Student: The target is a LysR family transcriptional regulator from Sinomonas, possibly just one domain of it.

Target sequence: MSAEHWGTVGNMVHLSGIRAFVAVAKYGSTIDAAAELGFTQSAISRQVADFERYVGTNLFGRRQGGMRLNAAGRDVLPAAVEILRLADSIAARPAAQGLPAGLPKAQNLRQ

Starting nanobody, numbered sequentially along the chain: QVQLVESGGGLVQTGDSLRLSCAASGRTDSLLTVGWFRQAPGKERELVAAINRIFGEIYYADFAKGRFTISRDNAKNMLYLRMSSLKPEDTAVYYCAAGLNPDVRLREDDVDYWGQGTQVTVSS

Predicted complex (target, then binder):
């Protein structure tokens, strides 16, 4: 029965899990991601695991010296980054001017 | 699956500028970090510059800062390295490199695809 899945961790996604996943992907370890985000390593590991449960698969493979995205992780990463960009843009919105307040133009990022 | 082909190398004089190009073909959407390495005679291959496709971050080695510029043309699947104020110590084979991991400090062990290399020779 699909209704019983609404309360499970596997049916919910939190921005913290997305941020943890993206940080581990970027920095290559839960230790470095934890330092960047201001959390403990165990908290980052739990948040990544929660996100992996939401996605339904592991997103990292084993690698000497750290964590490396597997094929699923590489597929998910662009969407995860876009979700965070959009979430962050909500707080940056100027209330009074009626213009988008310089959402960074994606074309101006270095390529 | 992915092929990288460099061009633009050659013989130049100290102080000259040169632009290297790298054409990528195949399943390039999976490439998360792209960059340039170089190997001078008798030295180990070293990272010159790299750019992360997802985060847009750019890394330059200390010797490249202020003289070299990495850039991409996503529509053409091209990576460029513009080198200015060239010195004899910049003489090396330059390799295009790409990885499936997003770390902008592209470690040699994390490179998944290499080009064949293009020679740059800077005479005094």
């Amino acid at each position: 029965m699909s209704a019983e899945h609404w309360g499970t961790v596997g049916n919910m996604v939190h921005l913290s899990g997305i941020r943890a996943f993206v940080a581990v992907a970027k920095y290559g370890s839960t230790i470095d991601a934890a330092a960047e985000l201001g959390f403990t390593q165990s908290a980052i590991s739990r948040q990544v695991a929660d996100f992996e449960r939401y996605v339904g698969t592991n997103l990292f493979g084993r690698r000497q010296g750290g964590m490396r995205l597997n094929a699923a992780g590489r597929d998910v990463l662009p969407a995860a980054v876009e979700i965070l960009r959009l979430a962050d843009s909500i707080a940056a919105r100027p209330a009074a001017q009626g213009l988008p307040a310089g959402l960074p133009k994606a074309q101006n990022l270095r390529q | 699956q992915v092929q990288l082909v460099e061009s633009g190398g050659g013989l130049v004089q100290t102080g000259d500028s040169l632009r290297l190009s790298c054409a990528a073909s195949g399943r390039t959407d999976s490439l998360l970090t792209v960059g340039w390495f170089r190997q001078a005679p008798g030295k180990e291959r070293e990272l010159v510059a790299a750019i992360n496709r997802i985060f847009g971050e750019i890394y330059y080695a200390d010797f490249a800062k202020g003289r070299f510029t990495i850039s991409r043309d996503n529509a053409k699947n091209m990576l460029y390295l513009r080198m200015s104020s060239l010195k004899p110590e910049d003489t090396a084979v330059y390799y295009c490199a790409a990885g499936l991991n997003p770390d902008v400090r592209l470690r040699e062990d994390d490179v998944d695809y290499w080009g064949q290399g293009t020679q740059v020779t800077v005479s005094s």

Tutor: Every structure and outcome here is a computed prediction, with nothing measured in a lab.

Student: The first round mutates the nanobody with Ile51His and Asn101Ser. What happens?

Tutor: Predicted binding is about the same, so the parent sequence stays. Neither Ile nor His at 51, in CDR2, makes steady contact with the target. In CDR3, Asn101 only grazes target Ala25, Arg68 and Leu69, and the shorter Ser grazes just Arg68. The pose shifts, but there seems to be little to lose at either position.

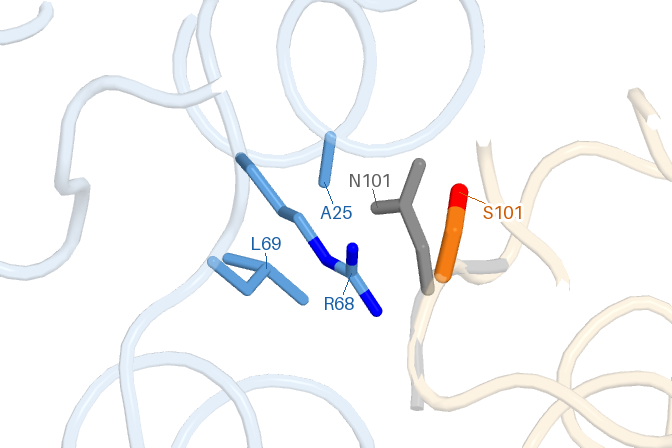
Asn101Ser near target Ala25, Arg68 and Leu69, with the old side chain gray, the new one orange and target residues blue. Each close-up shows one of several predicted models, with close polar atoms joined by dashes; the description keeps to bonds found in a majority of the models.

Student: What about Leu100Tyr?

Tutor: It is predicted to bind worse and is dropped. Leu100, in CDR3, rests against target Arg74, whose long side chain offers some nonpolar surface. With Tyr, the nanobody has no reliable placement on the target, so the contacts cannot tell us what is unfavorable about it.

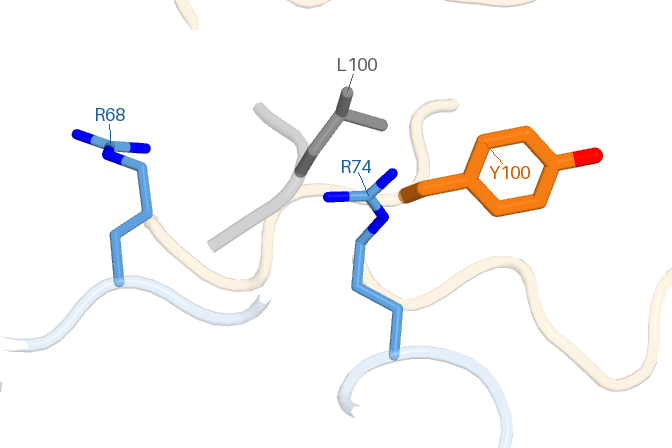
Leu100Tyr with target Arg68 and Arg74.

Student: And Pro102Tyr together with Asp112Ser?

Tutor: This pair is also predicted to bind worse, and we keep the parent. Pro102 nestles against target Ala25, Leu69 and Leu77, while Asp112 forms a salt bridge with target Arg68. The mutant's pose is uncertain. A bulky ring may crowd that hydrophobic patch, or the missing charge may matter, but we cannot separate the two.

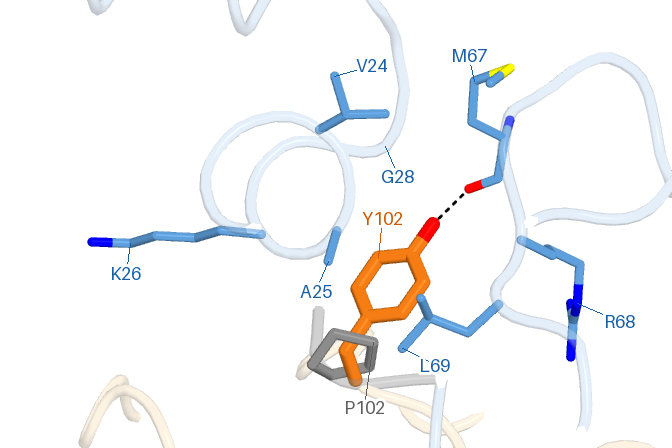
Pro102Tyr among target residues including Ala25, Arg68 and Leu69.

Student: How do Ile51Pro and Ile58Leu fare?

Tutor: They are predicted to bind far worse and are discarded. Neither original CDR2 residue steadily touches the target, yet the mutant has no dependable pose. Proline restricts the backbone and lacks an amide hydrogen, so it might distort the base of the loop, though Leu58 could contribute too.

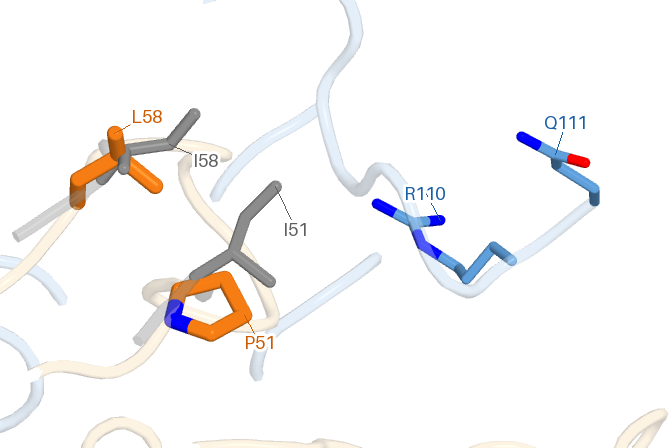
Ile51Pro and Ile58Leu, shown with target Arg110 and Gln111.

Student: What does Glu57Asp do?

Tutor: Predicted binding hardly changes, and Glu57 stays. This CDR2 residue forms a salt bridge with target Lys26. Asp keeps the charge but is one carbon shorter and only brushes the lysine, which suggests that a fully formed bridge is not essential.

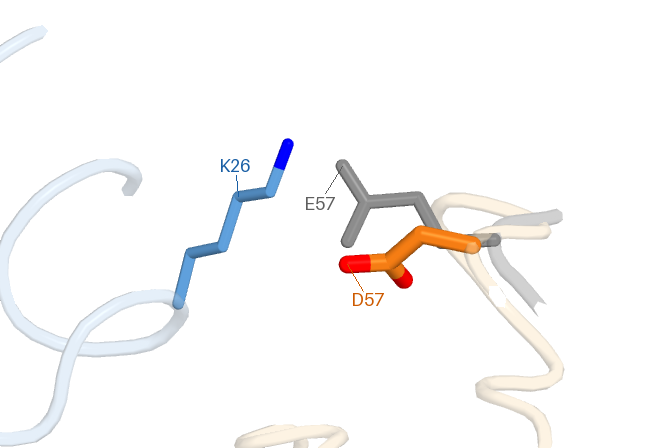
Glu57Asp beside target Lys26.

Student: Next is Asn101Gln.

Tutor: That is predicted to bind better and becomes the parent sequence. Where Asn made glancing contacts, Gln lies against target Arg68 and Leu69 and hydrogen-bonds to the backbone of Leu69. Both have an amide, so the extra carbon probably supplies the reach needed to engage this target strand.

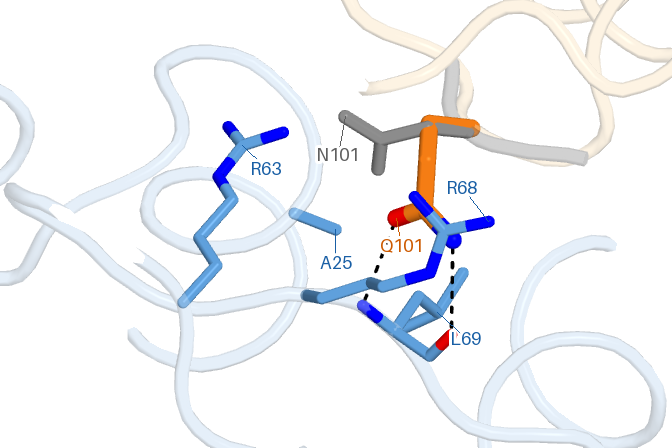
Asn101Gln with target Ala25, Arg63, Arg68 and Leu69.

Student: What if we add Gly56Lys and Asp103Gln?

Tutor: The result is predicted to bind better again, and both mutations carry forward. Position 56, in CDR2, has no lasting target contact before or after. In CDR3, Asp103 skimmed target Ala25, Lys26 and Tyr27, whereas Gln103 hydrogen-bonds to the backbone of Ala25. An amide can donate a hydrogen bond to a carbonyl, which a carboxylate cannot. That may explain the gain, although Lys56 could also play a part. Meanwhile, binder Arg107 gives up a hydrogen bond to the backbone of target Gln64.

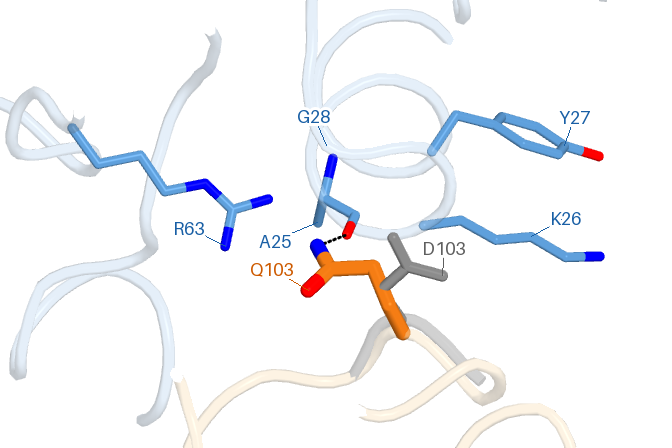
Asp103Gln with target Ala25, Lys26, Tyr27, Gly28 and Arg63.

Student: Now Gln101Asn and Gln103Asp together?

Tutor: The prediction is for far worse binding, so both glutamines stay. Asn101 merely grazes target Ala25, and Asp103 target Lys26. The hydrogen bonds to the target backbone at Leu69 and Ala25 are gone. Lys56 is still present, so it evidently cannot sustain the gains by itself.

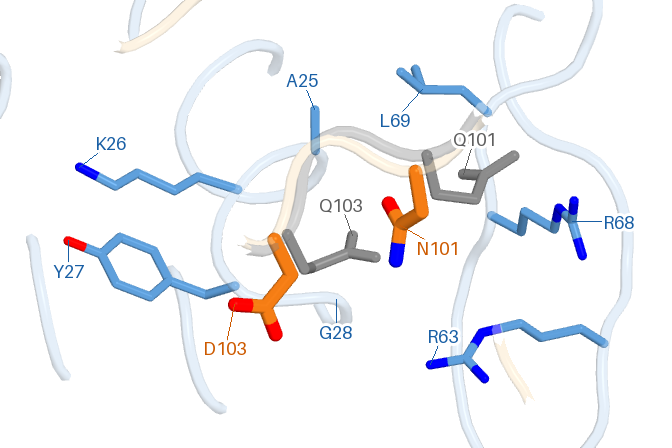
Gln101Asn and Gln103Asp with target residues including Ala25, Lys26, Arg68 and Leu69.

Student: What comes of Phe55Leu with Pro102Thr?

Tutor: That variant is predicted to bind far worse and is set aside. Phe55, in CDR2, covers target Val22, Lys26 and Val81, but the smaller Leu keeps only Lys26. Thr102 retains target Ala25 and Leu77 while losing Leu69. Binder Val104 gains side-chain contact and a backbone hydrogen bond with target Lys26, but Gln103 loses its bond to target Ala25. Reduced hydrophobic contact is a plausible cause, though neither mutation can be singled out.

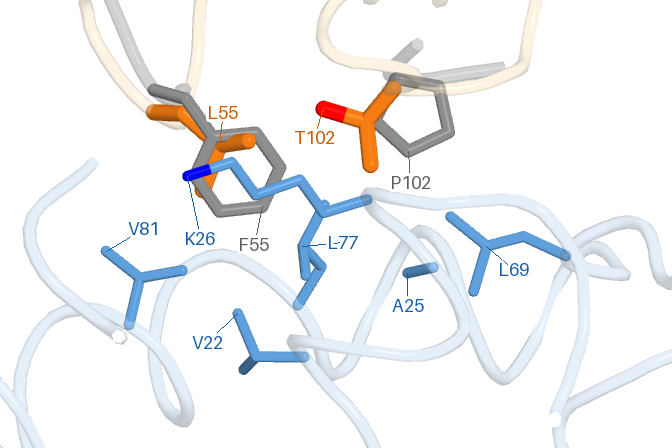
Phe55Leu and Pro102Thr with target Val22, Ala25, Lys26, Leu69, Leu77 and Val81.

Student: And Phe55Asp alone?

Tutor: It is predicted to bind worse, so Phe55 remains. Asp forms a salt bridge with target Lys26 but leaves Val22 and Val81. Binder Ile54 also loses target Leu77, and Gln103 trades its bond to target Ala25 for contact with Lys26. A charge pair apparently does not make up for a ring covering this nonpolar surface.

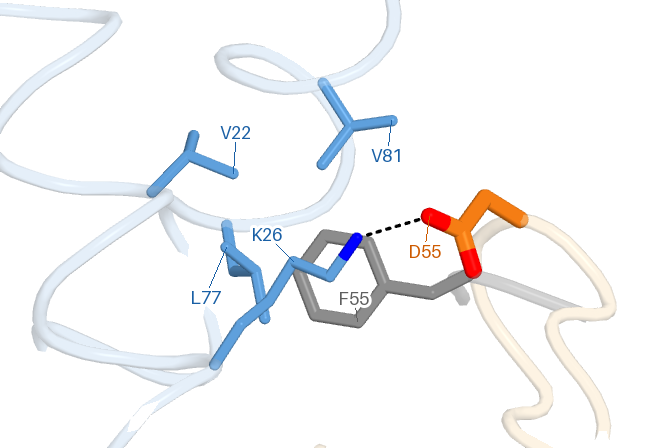
Phe55Asp with target Val22, Lys26, Leu77 and Val81.

Student: How about Glu57Tyr?

Tutor: Far worse binding is predicted, and the parent is unchanged. The salt bridge to target Lys26 disappears, and Tyr finds no steady contact. Binder Val104 settles against that lysine, while Gln103 again loses its bond to target Ala25. Since Asp was tolerated here with little contact, the cause may be the loss of negative charge or the added bulk, more than the bridge itself.

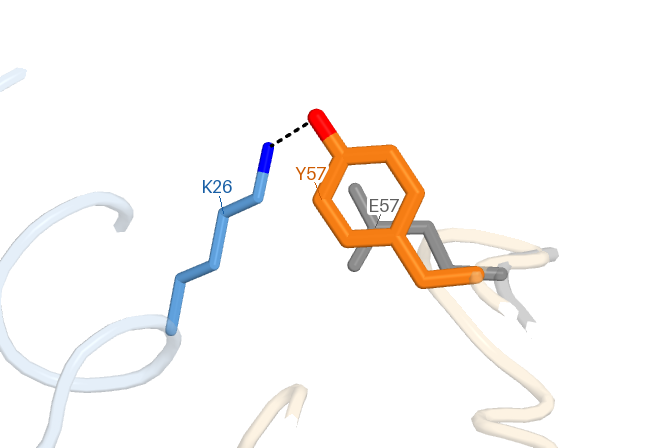
Glu57Tyr beside target Lys26.

Student: What happens with Phe55Tyr and Arg107Gly?

Tutor: Together they are predicted to bind far worse, and neither is kept. Tyr55 touches target Val22, Lys26 and Val81, just as Phe did. Arg107, in CDR3, lay against target Arg63 despite their like charges, and Gly loses that contact. Gln103's bond to target Ala25 goes too. The new hydroxyl may be poorly accommodated, or glycine may loosen CDR3; this round cannot distinguish them.

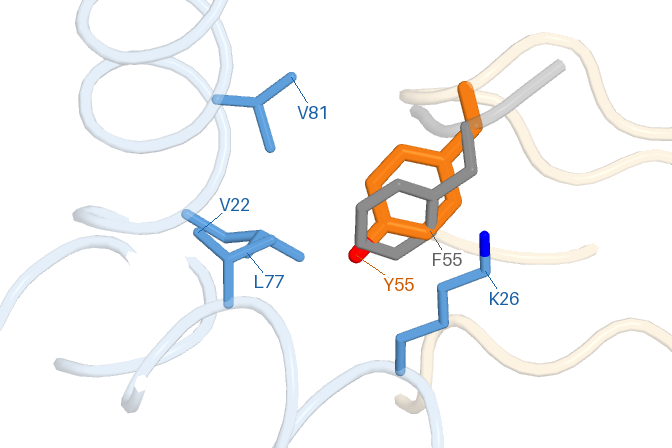
Phe55Tyr with target Val22, Lys26, Leu77 and Val81.

Student: Then Leu32Phe and Leu100Phe?

Tutor: This pair is predicted to bind better and gives us a new parent sequence. In CDR1, Leu32 touched only target Arg74, while Phe32 extends across Leu77 and Pro78 as well. Phe100 meets target Arg74, as Leu did. Broader coverage of that helix is a likely reason, but the credit belongs to the pair. Tyr100 fared worse earlier, so its hydroxyl may have been the trouble, although its parent was different.

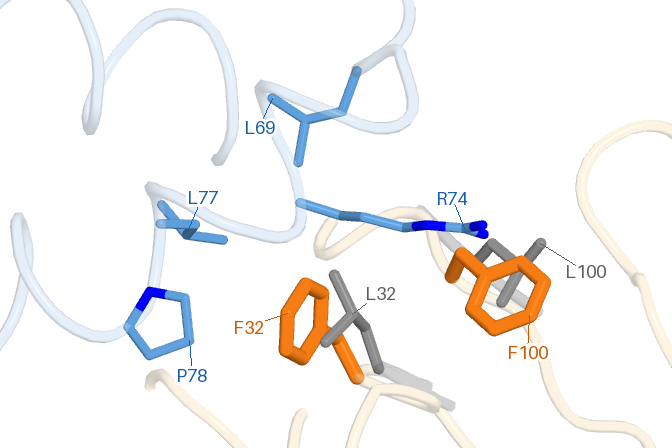
Leu32Phe and Leu100Phe with target Leu69, Arg74, Leu77 and Pro78.

Student: What does Gln101Asn do on its own?

Tutor: It is predicted to bind worse, so Gln101 stays. Asn lets go of target Arg68 and Leu69, including the backbone hydrogen bond, and just brushes Ala25. Binder Gln103 loses its bond to target Ala25, and Arg107 its packing with target Arg63, though Ser30 picks up target Arg74. This supports the importance of reach and suggests that Gln101 helps position the rest of CDR3.

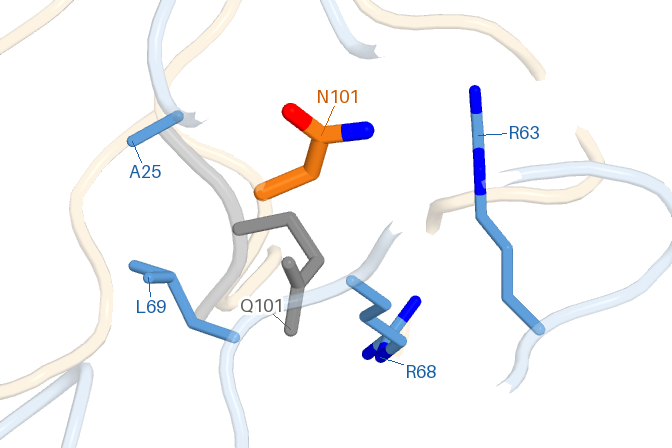
Gln101Asn with target Ala25, Arg63, Arg68 and Leu69.

Student: And Ile54Phe with Asp109Thr?

Tutor: The mutant is predicted to bind far worse and is not carried forward. Phe54, in CDR2, meets target Leu77, Pro78 and Val81, as Ile did. Thr109, in CDR3, grazes target Arg63 and Arg68, as Asp did. These contacts do not explain the drop. A poorly fitting ring or the loss of an acid near the arginines are only possibilities.

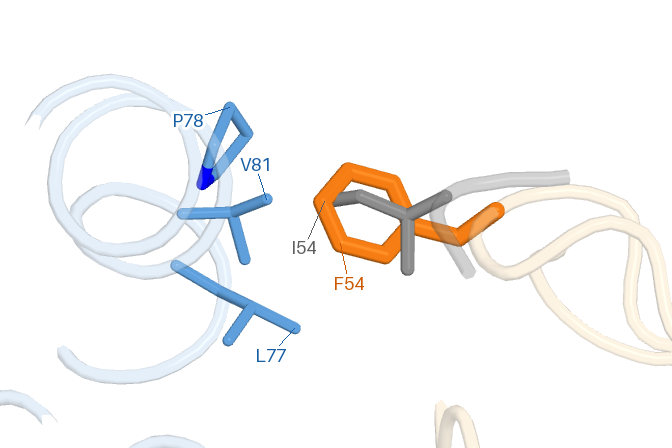
Ile54Phe with target Leu77, Pro78 and Val81.

Student: What about Phe32Ile and Asp110Arg?

Tutor: They are predicted to bind worse, and the parent stands. Ile32 keeps target Arg74 but loses Leu77 and Pro78. In CDR3, Asp110 formed salt bridges with target Arg63 and Arg68. Arg110 instead puts a positive charge against Arg68, while hydrogen-bonding to the backbone of target Gly65. Binder Arg107 leaves target Arg63, and Gln103 gains contact with target Tyr27. Either reduced helix coverage or charge repulsion could account for the decline.

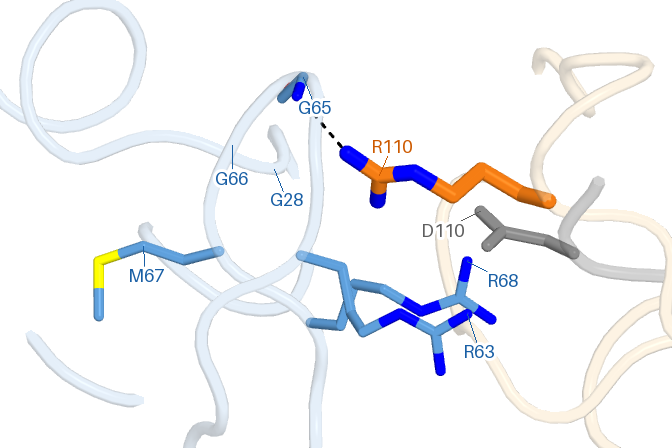
Asp110Arg with target residues including Arg63, Gly65 and Arg68.

Student: Which design is best overall?

Tutor: The one carrying Leu32Phe, Gly56Lys, Leu100Phe, Asn101Gln and Asp103Gln. It is predicted to bind far better than the starting nanobody, and its interface is modelled with confidence.

Final sequence: QVQLVESGGGLVQTGDSLRLSCAASGRTDSLFTVGWFRQAPGKERELVAAINRIFKEIYYADFAKGRFTISRDNAKNMLYLRMSSLKPEDTAVYYCAAGFQPQVRLREDDVDYWGQGTQVTVSS

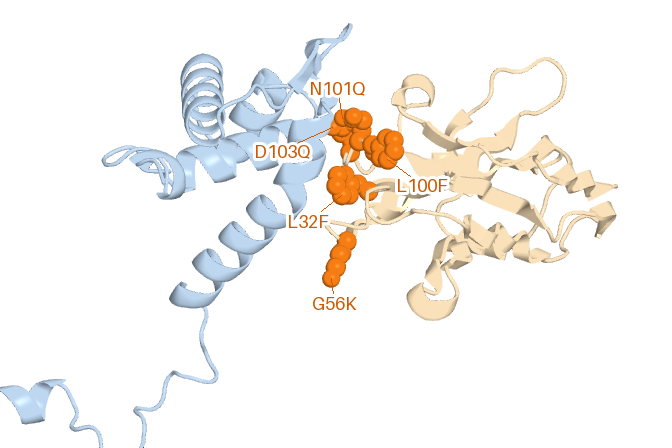
The final complex, with the target pale blue, the nanobody pale orange and side chains that differ from the start as orange spheres.

Student: So what does this target want from a binder?

Tutor: The predictions favor nonpolar side chains over its helices. Binder Phe32 and Ile54 cover target Leu77 and Pro78, Phe55 spans target Val22, Lys26 and Val81, and Phe100 meets target Arg74. Compact Pro102 sits against target Ala25, Leu69 and Leu77.

They also favor amides long enough to reach the target's backbone. Gln101, bonding to target Leu69, has the clearest support. Gln103 bonds to target Ala25 and, in the final model, to Arg63. Acids suit the basic residues, with Glu or Asp at 57 near target Lys26 and Asp110 facing target Arg63 and Arg68.

The predictions argue against shortening Gln101, putting Asp at 55, or placing Tyr at 57 or 100. More tentatively, because these come from paired mutations, they disfavor Pro at 51, Phe at 54, replacing Pro102 or Arg107, and removing acids that face the target's arginines.